# Swapping residues in a minibinder against a DUF2087 protein

The target is a DUF2087 domain-containing protein from Microbacterium.

Target sequence: MSDVRAMLACLANEEVARVFASIVLRVDPDDIPQERRDKAIEALSRSGLITADTESLALNSAGIRAELASLSGKATSDPLQRWFDESGRIRQYPRRANERGALLTTIGDQAIAAGERLTETEVNGRLERYTSDVPTLRRYLVVHRILARENDGSVYWRA

Starting binder: DLEAYNFLMELEKIPKIKSMTVNGVTYTYEEPAPPAFVALFIFLIMEDSDDEIFDVEIIDEDGNVYNYRFRR

The two are predicted to dock like this:
């Protein structure tokens, strides 16, 4: 997956960065020979910073926006943010268990304090703001040992 | 767009940027950001904006303040 680190590594070369800016801002970098521009263009395309449509070069704004959205570039970056929508509800569960565990820990920490003992109905009420499929979320929290419960399910608590 | 290009050439001289304010909207970075990272935000802000003139304030990791103004 292309990411911002690959894009920034590309722009660490001053000449490549100048060619990039000239493309985006439509300025002629006439002090840069064409063969050098061509090499820079290849690097910029490989990194995902520019796209070619027919015979024009342009900022790959869609690709850059996708990478920056995952980094929360207007504020503190939160690597879990991409799994939530703008309302704070789960958009999708991560497929990788370590990422999913991190998501579930964050939700458990937000929803249920250490020392609380809750019925299943009370747990469901706490989890509704995160998803309409509360049983799935509750099951994940138990499976990942974020919550513990009695064998009969009568009481839940932070594990 | 030559003024914006010249602004970006000046921006490259600031190695670690803590925050940037563009036309009154402030972006603060958890870790001081390199100028190339900040430039990507500038490009997207310009693309989304109908403004003709951009006032940019940069604060580096040491607290130095830099002010720029350019016309797109």
């Amino acid at each position: 997956m292309s990411d911002v680190r690959a894009m920034l590594a590309c722009l660490a070369n001053e000449e490549v960065a100048r060619v990039f800016a000239s493309i985006v801002l439509r300025v002629d970098p006439d002090d840069i020979p064409q063969e050098r521009r061509d090499k820079a263009i290849e690097a910029l395309s490989r990194s995902g910073l520019i796209t070619a449509d027919t015979e024009s070069l342009a900022l790959n704004s869609a690709g850059i926006r996708a990478e920056l959205a995952s980094l929360s570039g207007k504020a503190t970056s939160d690597p879990l943010q991409r799994w939530f929508d703008e309302s704070g509800r789960i958009r999708q569960y991560p497929r990788r268990a370590n990422e999913r565990g991190a998501l579930l820990t964050t939700i458990g920490d937000q929803a249920i304090a250490a020392g609380e003992r809750l019925t299943e109905t009370e747990v469901n009420g706490r989890l509704e703001r995160y998803t309409s499929d509360v049983p799935t979320l509750r099951r994940y929290l138990v499976v990942h040992r974020i919550l513990a419960r009695e064998n009969d399910g009568s009481v839940y608590w932070r594990a | 767009d030559l003024e914006a290009y010249n602004f970006l050439m000046e921006l490259e001289k600031i190695p670690k940027i803590k925050s940037m304010t563009v036309n009154g909207v402030t972006y603060t970075y958890e870790e001081p950001a390199p100028p190339a990272f900040v430039a990507l935000f500038i490009f997207l802000i310009m693309e989304d904006s109908d403004d003709e003139i951009f006032d940019v304030e940069i604060i580096d990791e040491d607290g130095n303040v830099y002010n720029y103004r350019f016309r797109r």

Every structure and outcome here is a computer model's reading of the interface, and none is a laboratory measurement.

## Mutant 1

With the starting binder as the reference, what do the swaps A36->V and F43->I in its second helix do?

Prediction: They are expected to diminish binding. In the reference, binder A36 rests against target L11, and binder F43 against target F20, A21, V24 and L25. The mutant cannot be placed reliably. Both new side chains branch near the backbone, which may suit this helix poorly.

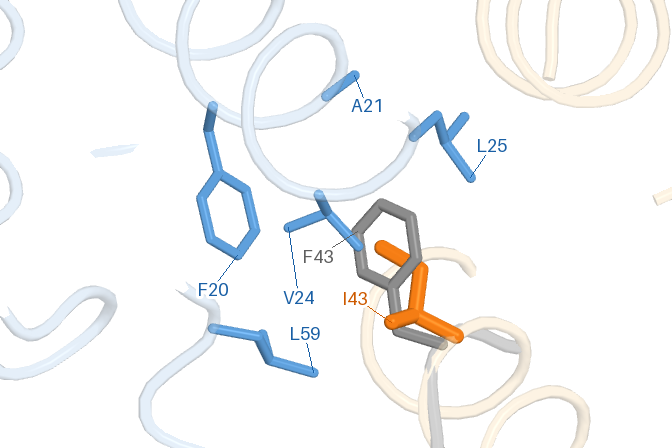
F43->I overlaid on the reference pose, with the old side chain gray, the new one orange, and target F20, A21, V24, L25 and L59 blue. Throughout, dashed lines are the polar contacts of just the one model drawn; only those that persist from model to model count as bonds in the text.

## Mutant 2

How does the binder fare with Y5->Q in its first helix and Y29->L in a loop?

Prediction: Computed affinity is lower. Binder Y5 hydrogen-bonds to target R18 and lies against A21, S22, L25 and V27, while binder Y29 only grazes target G73. No dependable pose emerges, but losing the broad ring at position 5 seems the likelier cost.

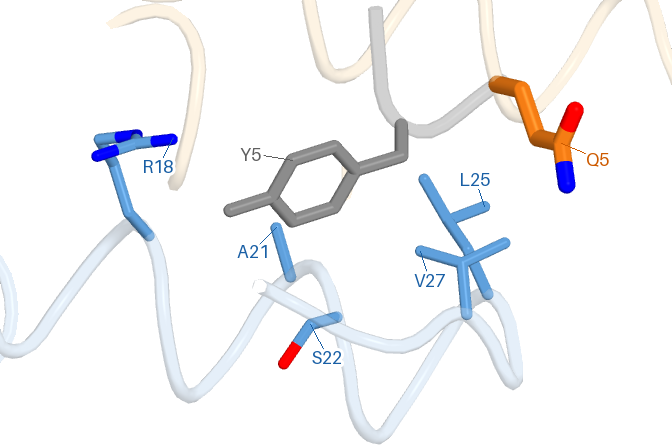
Y5->Q beside target R18, A21, S22, L25 and V27.

## Mutant 3

What follows from A4->I and M9->Y, both in the binder's first helix?

Prediction: The pair is predicted to be harmful. Binder A4 sits against target L25, and binder M9 against target R18. Bulkier side chains may crowd this face of the helix, though the mutant's placement is too uncertain to tell.

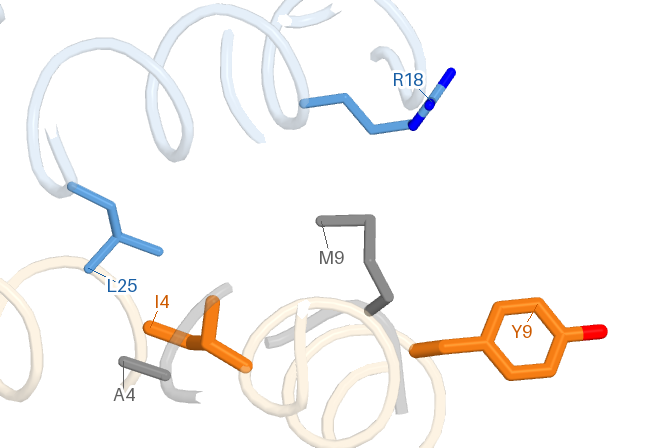
A4->I and M9->Y with target R18 and L25.

## Mutant 4

What happens with D1->S and L2->R at the binder's N-terminus?

Prediction: These swaps are predicted to boost binding greatly. Where binder D1 simply leans on target L25, S1 makes a backbone-to-backbone hydrogen bond with it. Binder L2 hardly reaches target V27, but R2 lies against it and hydrogen-bonds to the backbone of target D28. Arginine plausibly suits this loop by combining a long nonpolar stem with a polar tip. This mutant becomes the reference.

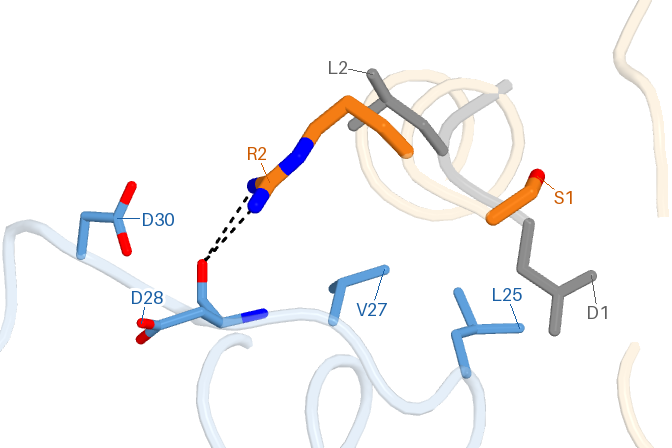
D1->S and L2->R near target L25, V27, D28 and D30.

## Mutant 5

How do A4->S in the first helix and E47->I in the second compare with the reference?

Prediction: Modelled affinity is much lower. Binder E47 hydrogen-bonds to target S61 and forms a salt bridge with R65, which an isoleucine side chain cannot do. Serine also puts a hydroxyl where binder A4 meets nonpolar target L25. Either mismatch could matter, and no trustworthy pose is available to separate them.

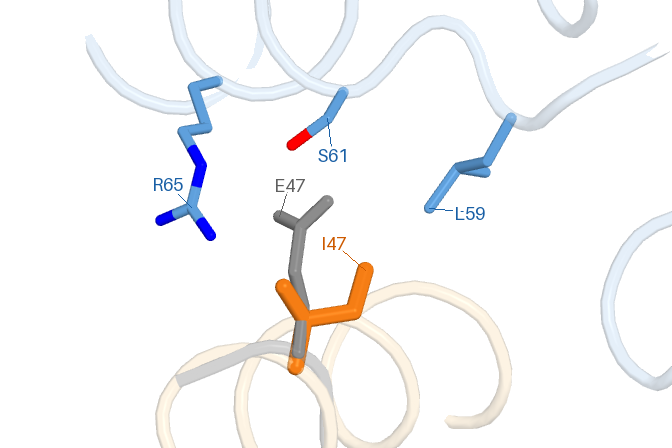
E47->I overlaid on the reference pose, with target L59, S61 and R65.

## Mutant 6

What is the effect of F37->E and F41->H in the second helix?

Prediction: Together they are predicted to be helpful. Binder F37 contacts target V4, L8, L68 and L71, of which E37 keeps L8 and L71. Binder F41 rests on target L68, whereas H41 only brushes L68 and A75.

Elsewhere, binder L44 gains target I64, binder S1 loses its backbone bond, and binder E12 comes near the like-charged target E14. These contacts do not readily explain the gain. Both swaps join the reference.

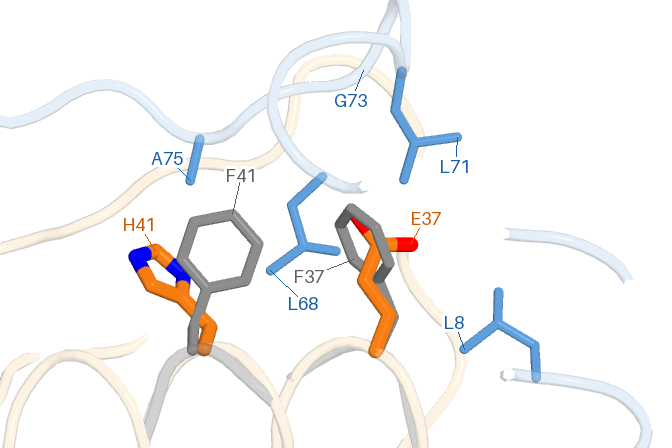
F37->E and F41->H, with the old binder overlaid on the new pose, beside target L8, L68, L71, G73 and A75.

## Mutant 7

What comes of T28->I in the binder's second strand, together with F43->V?

Prediction: They are expected to diminish binding. Binder T28 shares a backbone hydrogen bond with target T76, while I28 merely rests against it, and neighboring contacts with target A75, S77 and Q81 disappear. Binder V43 keeps target V24 and L59 but loses F20 and L25. A looser strand and a less filled hydrophobic patch could both contribute.

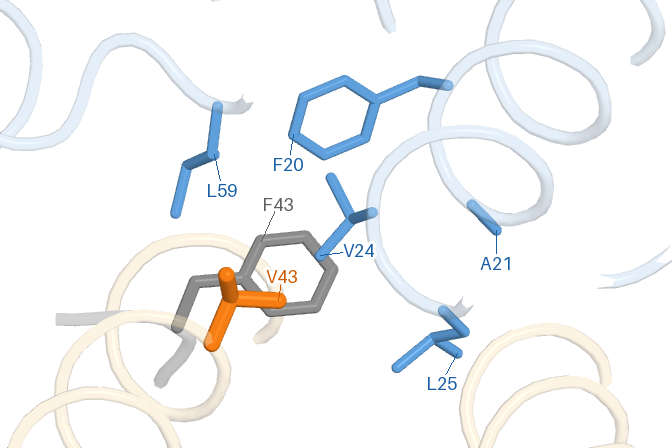
F43->V among target F20, A21, V24, L25 and L59.

## Mutant 8

What if the strand swap V25->E accompanies F43->I?

Prediction: This is predicted to be very harmful. Binder V25 lies against target R82, but E25 finds no steady partner, despite its opposite charge. The pose shifts, and the strand loses its contacts with target T76, S77 and Q81. Binder I43 gives up only target L25, so the strand disruption looks like the larger problem.

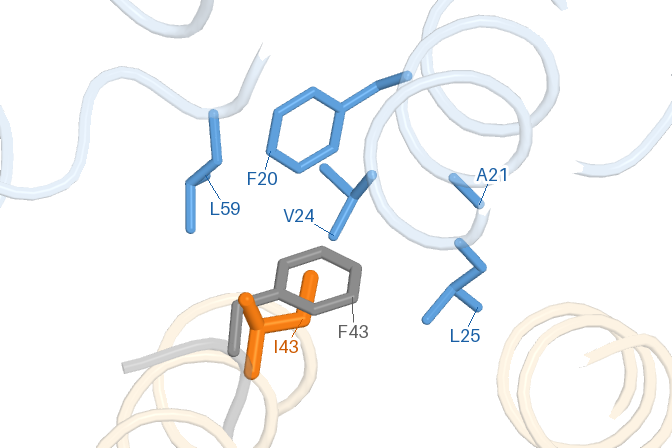
F43->I facing target F20, A21, V24, L25 and L59.

## Mutant 9

How does T26->A, in the same strand, fare alongside F43->V?

Prediction: Computed affinity is lower. The backbone hydrogen bond between binder T26 and target Q81 goes, and A26 only skims target T76. The bond from binder T28 to target T76 also goes, as does the salt bridge from binder D51 to target R82. Binder V43 again misses target F20 and L25, so neither swap can be singled out.

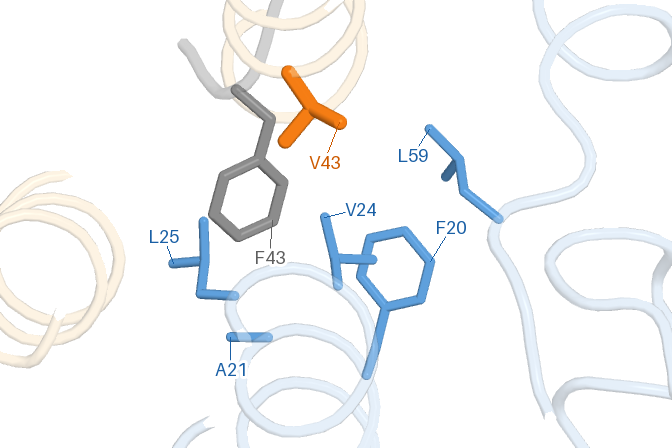
F43->V with target F20, A21, V24, L25 and L59.

## Mutant 10

What do E37->I and M46->W do in the second helix?

Prediction: They are predicted to diminish binding sharply. Binder I37 keeps target L8 and trades L71 for L68. Binder W46 settles against target L25, which M46 scarcely reaches. However, the salt bridge from binder E47 to target R65 is lost, and the added hydrophobic bulk apparently does not compensate.

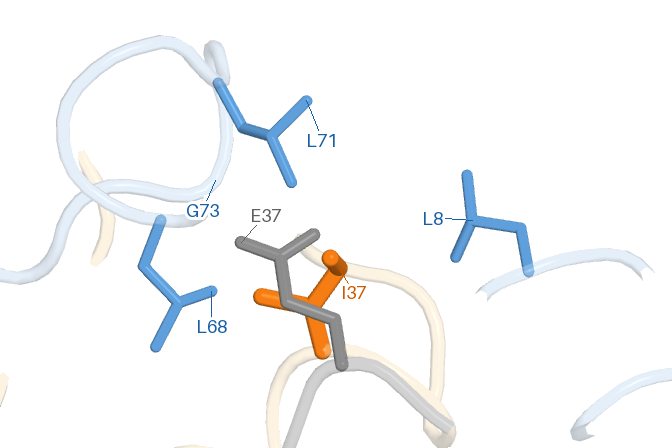
E37->I near target L8, L68, L71 and G73.

## Mutant 11

What results from R2->K in the first helix, combined with F43->I?

Prediction: The combination is predicted to be harmful. Binder K2 keeps the positive charge but only grazes target V27 and lacks arginine's bond to the target D28 backbone. Binder I43 again loses target L25. Arginine's shape and hydrogen bonding may matter more here than charge alone.

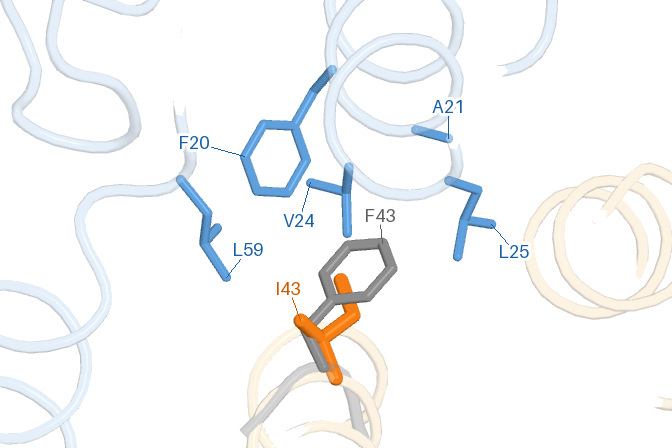
F43->I beside target F20, A21, V24, L25 and L59.

## Mutant 12

What happens when E37->F restores the starting residue, alongside F43->V?

Prediction: Modelled affinity is far lower. Binder F37 contacts target L8 and L68 but not L71, and binder V43 loses target F20 and L25. Binder D50 gains a salt bridge with target R95, while binder T26 loses its bond to target Q81. The drop exceeds those of the other V43 mutants, hinting that glutamate is preferred at 37, though the companion swaps differ.

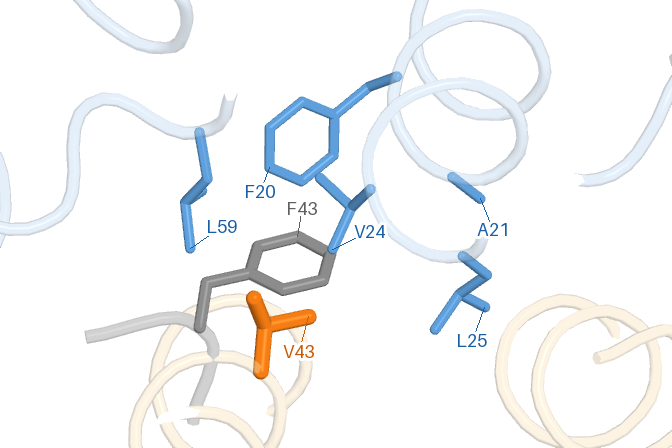
F43->V shown with target F20, A21, V24, L25 and L59.

## Mutant 13

How does the binder respond to the loop swap G24->H plus F43->S?

Prediction: The pair is predicted to be strongly harmful. In the reference, binder G24 just brushes target Q81 and R82, while binder F43 covers target F20, V24, L25 and L59. The mutant has no reliable pose. Small, polar serine probably suits that greasy patch poorly, though replacing a loop glycine may also strain the binder.

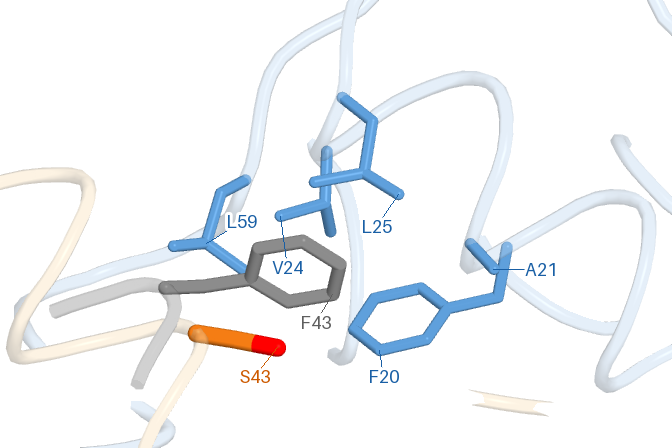
F43->S among target F20, A21, V24, L25 and L59.

## Mutant 14

What about Y29->I, just past the second strand, with E37->K?

Prediction: They are expected to diminish binding greatly. Binder Y29 rests on target A75, whereas I29 has no lasting contact, and the strand lets go of target T76, S77 and Q81. Binder K37 reverses the charge and keeps target L8 but not L71. Either change could account for the loss.

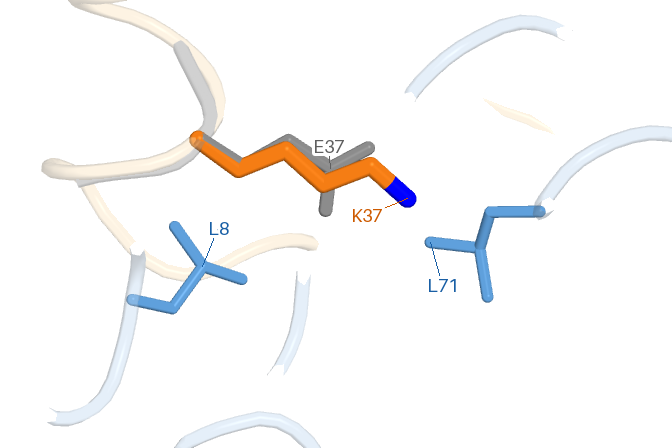
E37->K, with the old binder overlaid on the new pose, beside target L8 and L71.

## Mutant 15

What does L8->F in the binder's first helix do when paired with F43->I?

Prediction: The pair is predicted to be harmless, with no clear gain. Binder F8 contacts target L25 as the leucine does, and binder I43 holds target F20, V24 and L59 while losing L25. Isoleucine thus seems tolerable at 43, suggesting that the companion swaps weigh on the earlier I43 mutants. The reference stays.

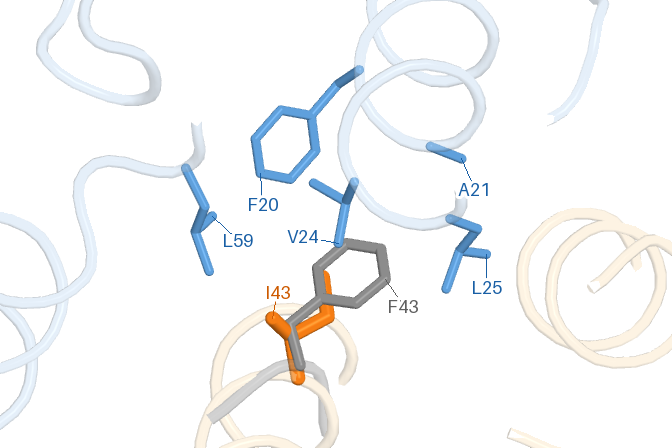
F43->I near target F20, A21, V24, L25 and L59.

## Mutant 16

What follows from E12->L in the first helix and E30->D in a loop?

Prediction: Computed affinity is higher. Binder L12 removes a negative charge from beside target E14 and lightly touches target L11 and A17. Binder D30 keeps the contact that E30 makes with target G73 and adds a backbone-to-backbone hydrogen bond. Binder S1 regains its bond to target L25, although some second-helix packing is lost. Reduced repulsion and a closer-fitting loop are both plausible causes. Both swaps enter the reference.

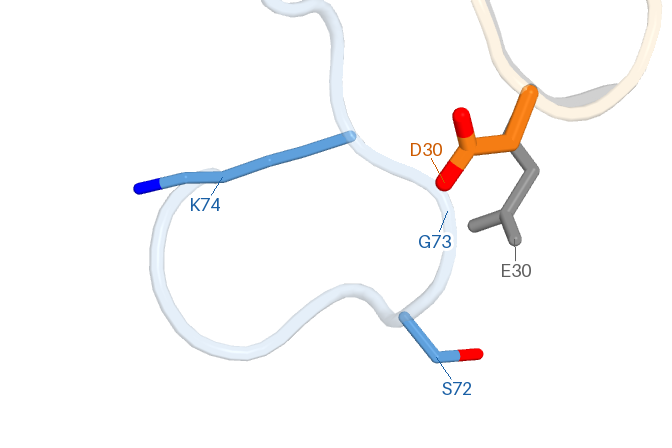
E30->D beside target S72, G73 and K74.

## Mutant 17

How do M9->R and E47->D, one in each helix, compare with the reference?

Prediction: They are predicted to diminish binding severely. Binder M9 lies against target R18, where another arginine could be repelled. Aspartate keeps the charge of binder E47 but may be too short to reach target S61 and R65. The mutant cannot be positioned with confidence, so both explanations are tentative.

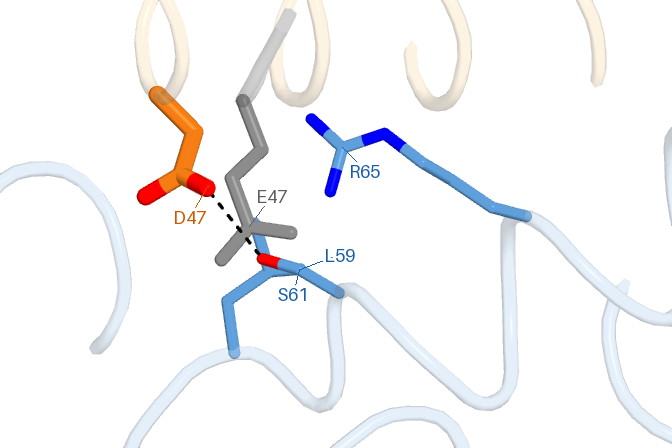
E47->D with target L59, S61 and R65.

## Mutant 18

What is the effect of the helix swaps L12->I and F43->I?

Prediction: Modelled affinity is about the same. Binder position 12 stays uncharged and peripheral, brushing target E14 and A17 instead of L11 and A17. Binder I43 keeps target F20 and V24 and exchanges L25 for L59, again suggesting that isoleucine can serve here. Neither swap is carried forward.

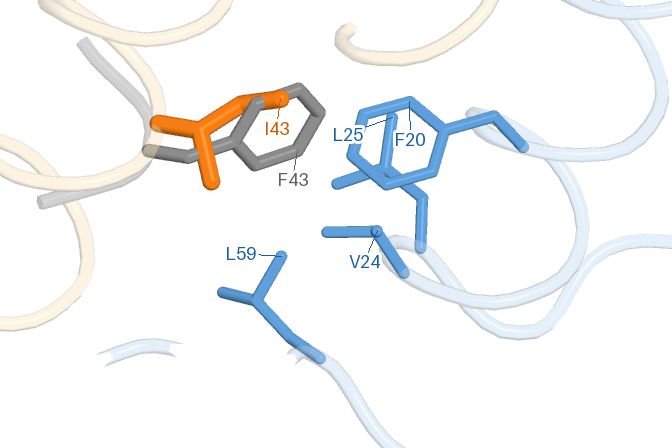
F43->I beside target F20, V24, L25 and L59.

## What this target wants from a binder

Mutant 16 is the best of the series, with predicted affinity far higher than the starting binder's. It carries D1->S, L2->R, E12->L, E30->D, F37->E and F41->H.

Final binder: SREAYNFLMELLKIPKIKSMTVNGVTYTYDEPAPPAEVALHIFLIMEDSDDEIFDVEIIDEDGNVYNYRFRR

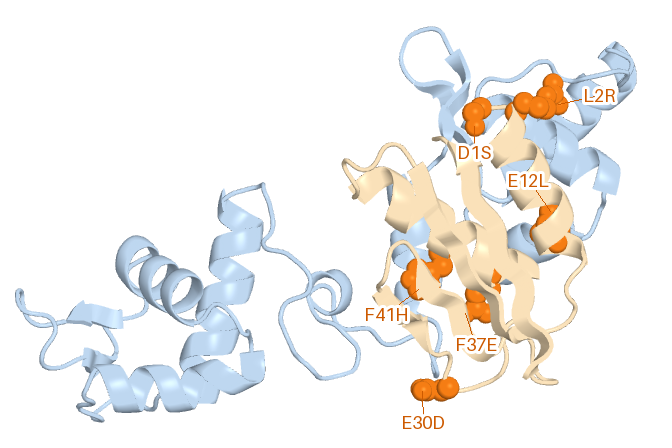
The final complex, with the target pale blue, the binder pale orange, and side chains that differ from the start as orange spheres.

Since the swaps come in pairs, preferences at single positions are inferences. Along the binder's first helix and N-terminus, the predictions favor serine at 1 and arginine at 2 against target L25 to D28. They also favor small alanine at 4, tyrosine at 5 and methionine at 9 around target L25 and R18, and an uncharged side chain at 12 near target E14.

In the second helix, binder A36, L40, F43 and L44 supply the hydrophobic contact. Position 43 favors phenylalanine and can accept isoleucine. The predictions favor glutamate at 47 for target S61 and R65, and glutamate at 37 with histidine at 41 over two phenylalanines. Binder residues 25 to 30 follow target G73 to R82 through backbone hydrogen bonds, with packing from binder V25, Y27 and Y29.

The predictions argue against valine or serine at binder position 43, a shorter or nonpolar residue at 47, a hydrophobic or positive residue at 37, like charges facing target E14 or R18, and swaps that pull the second strand away from the target.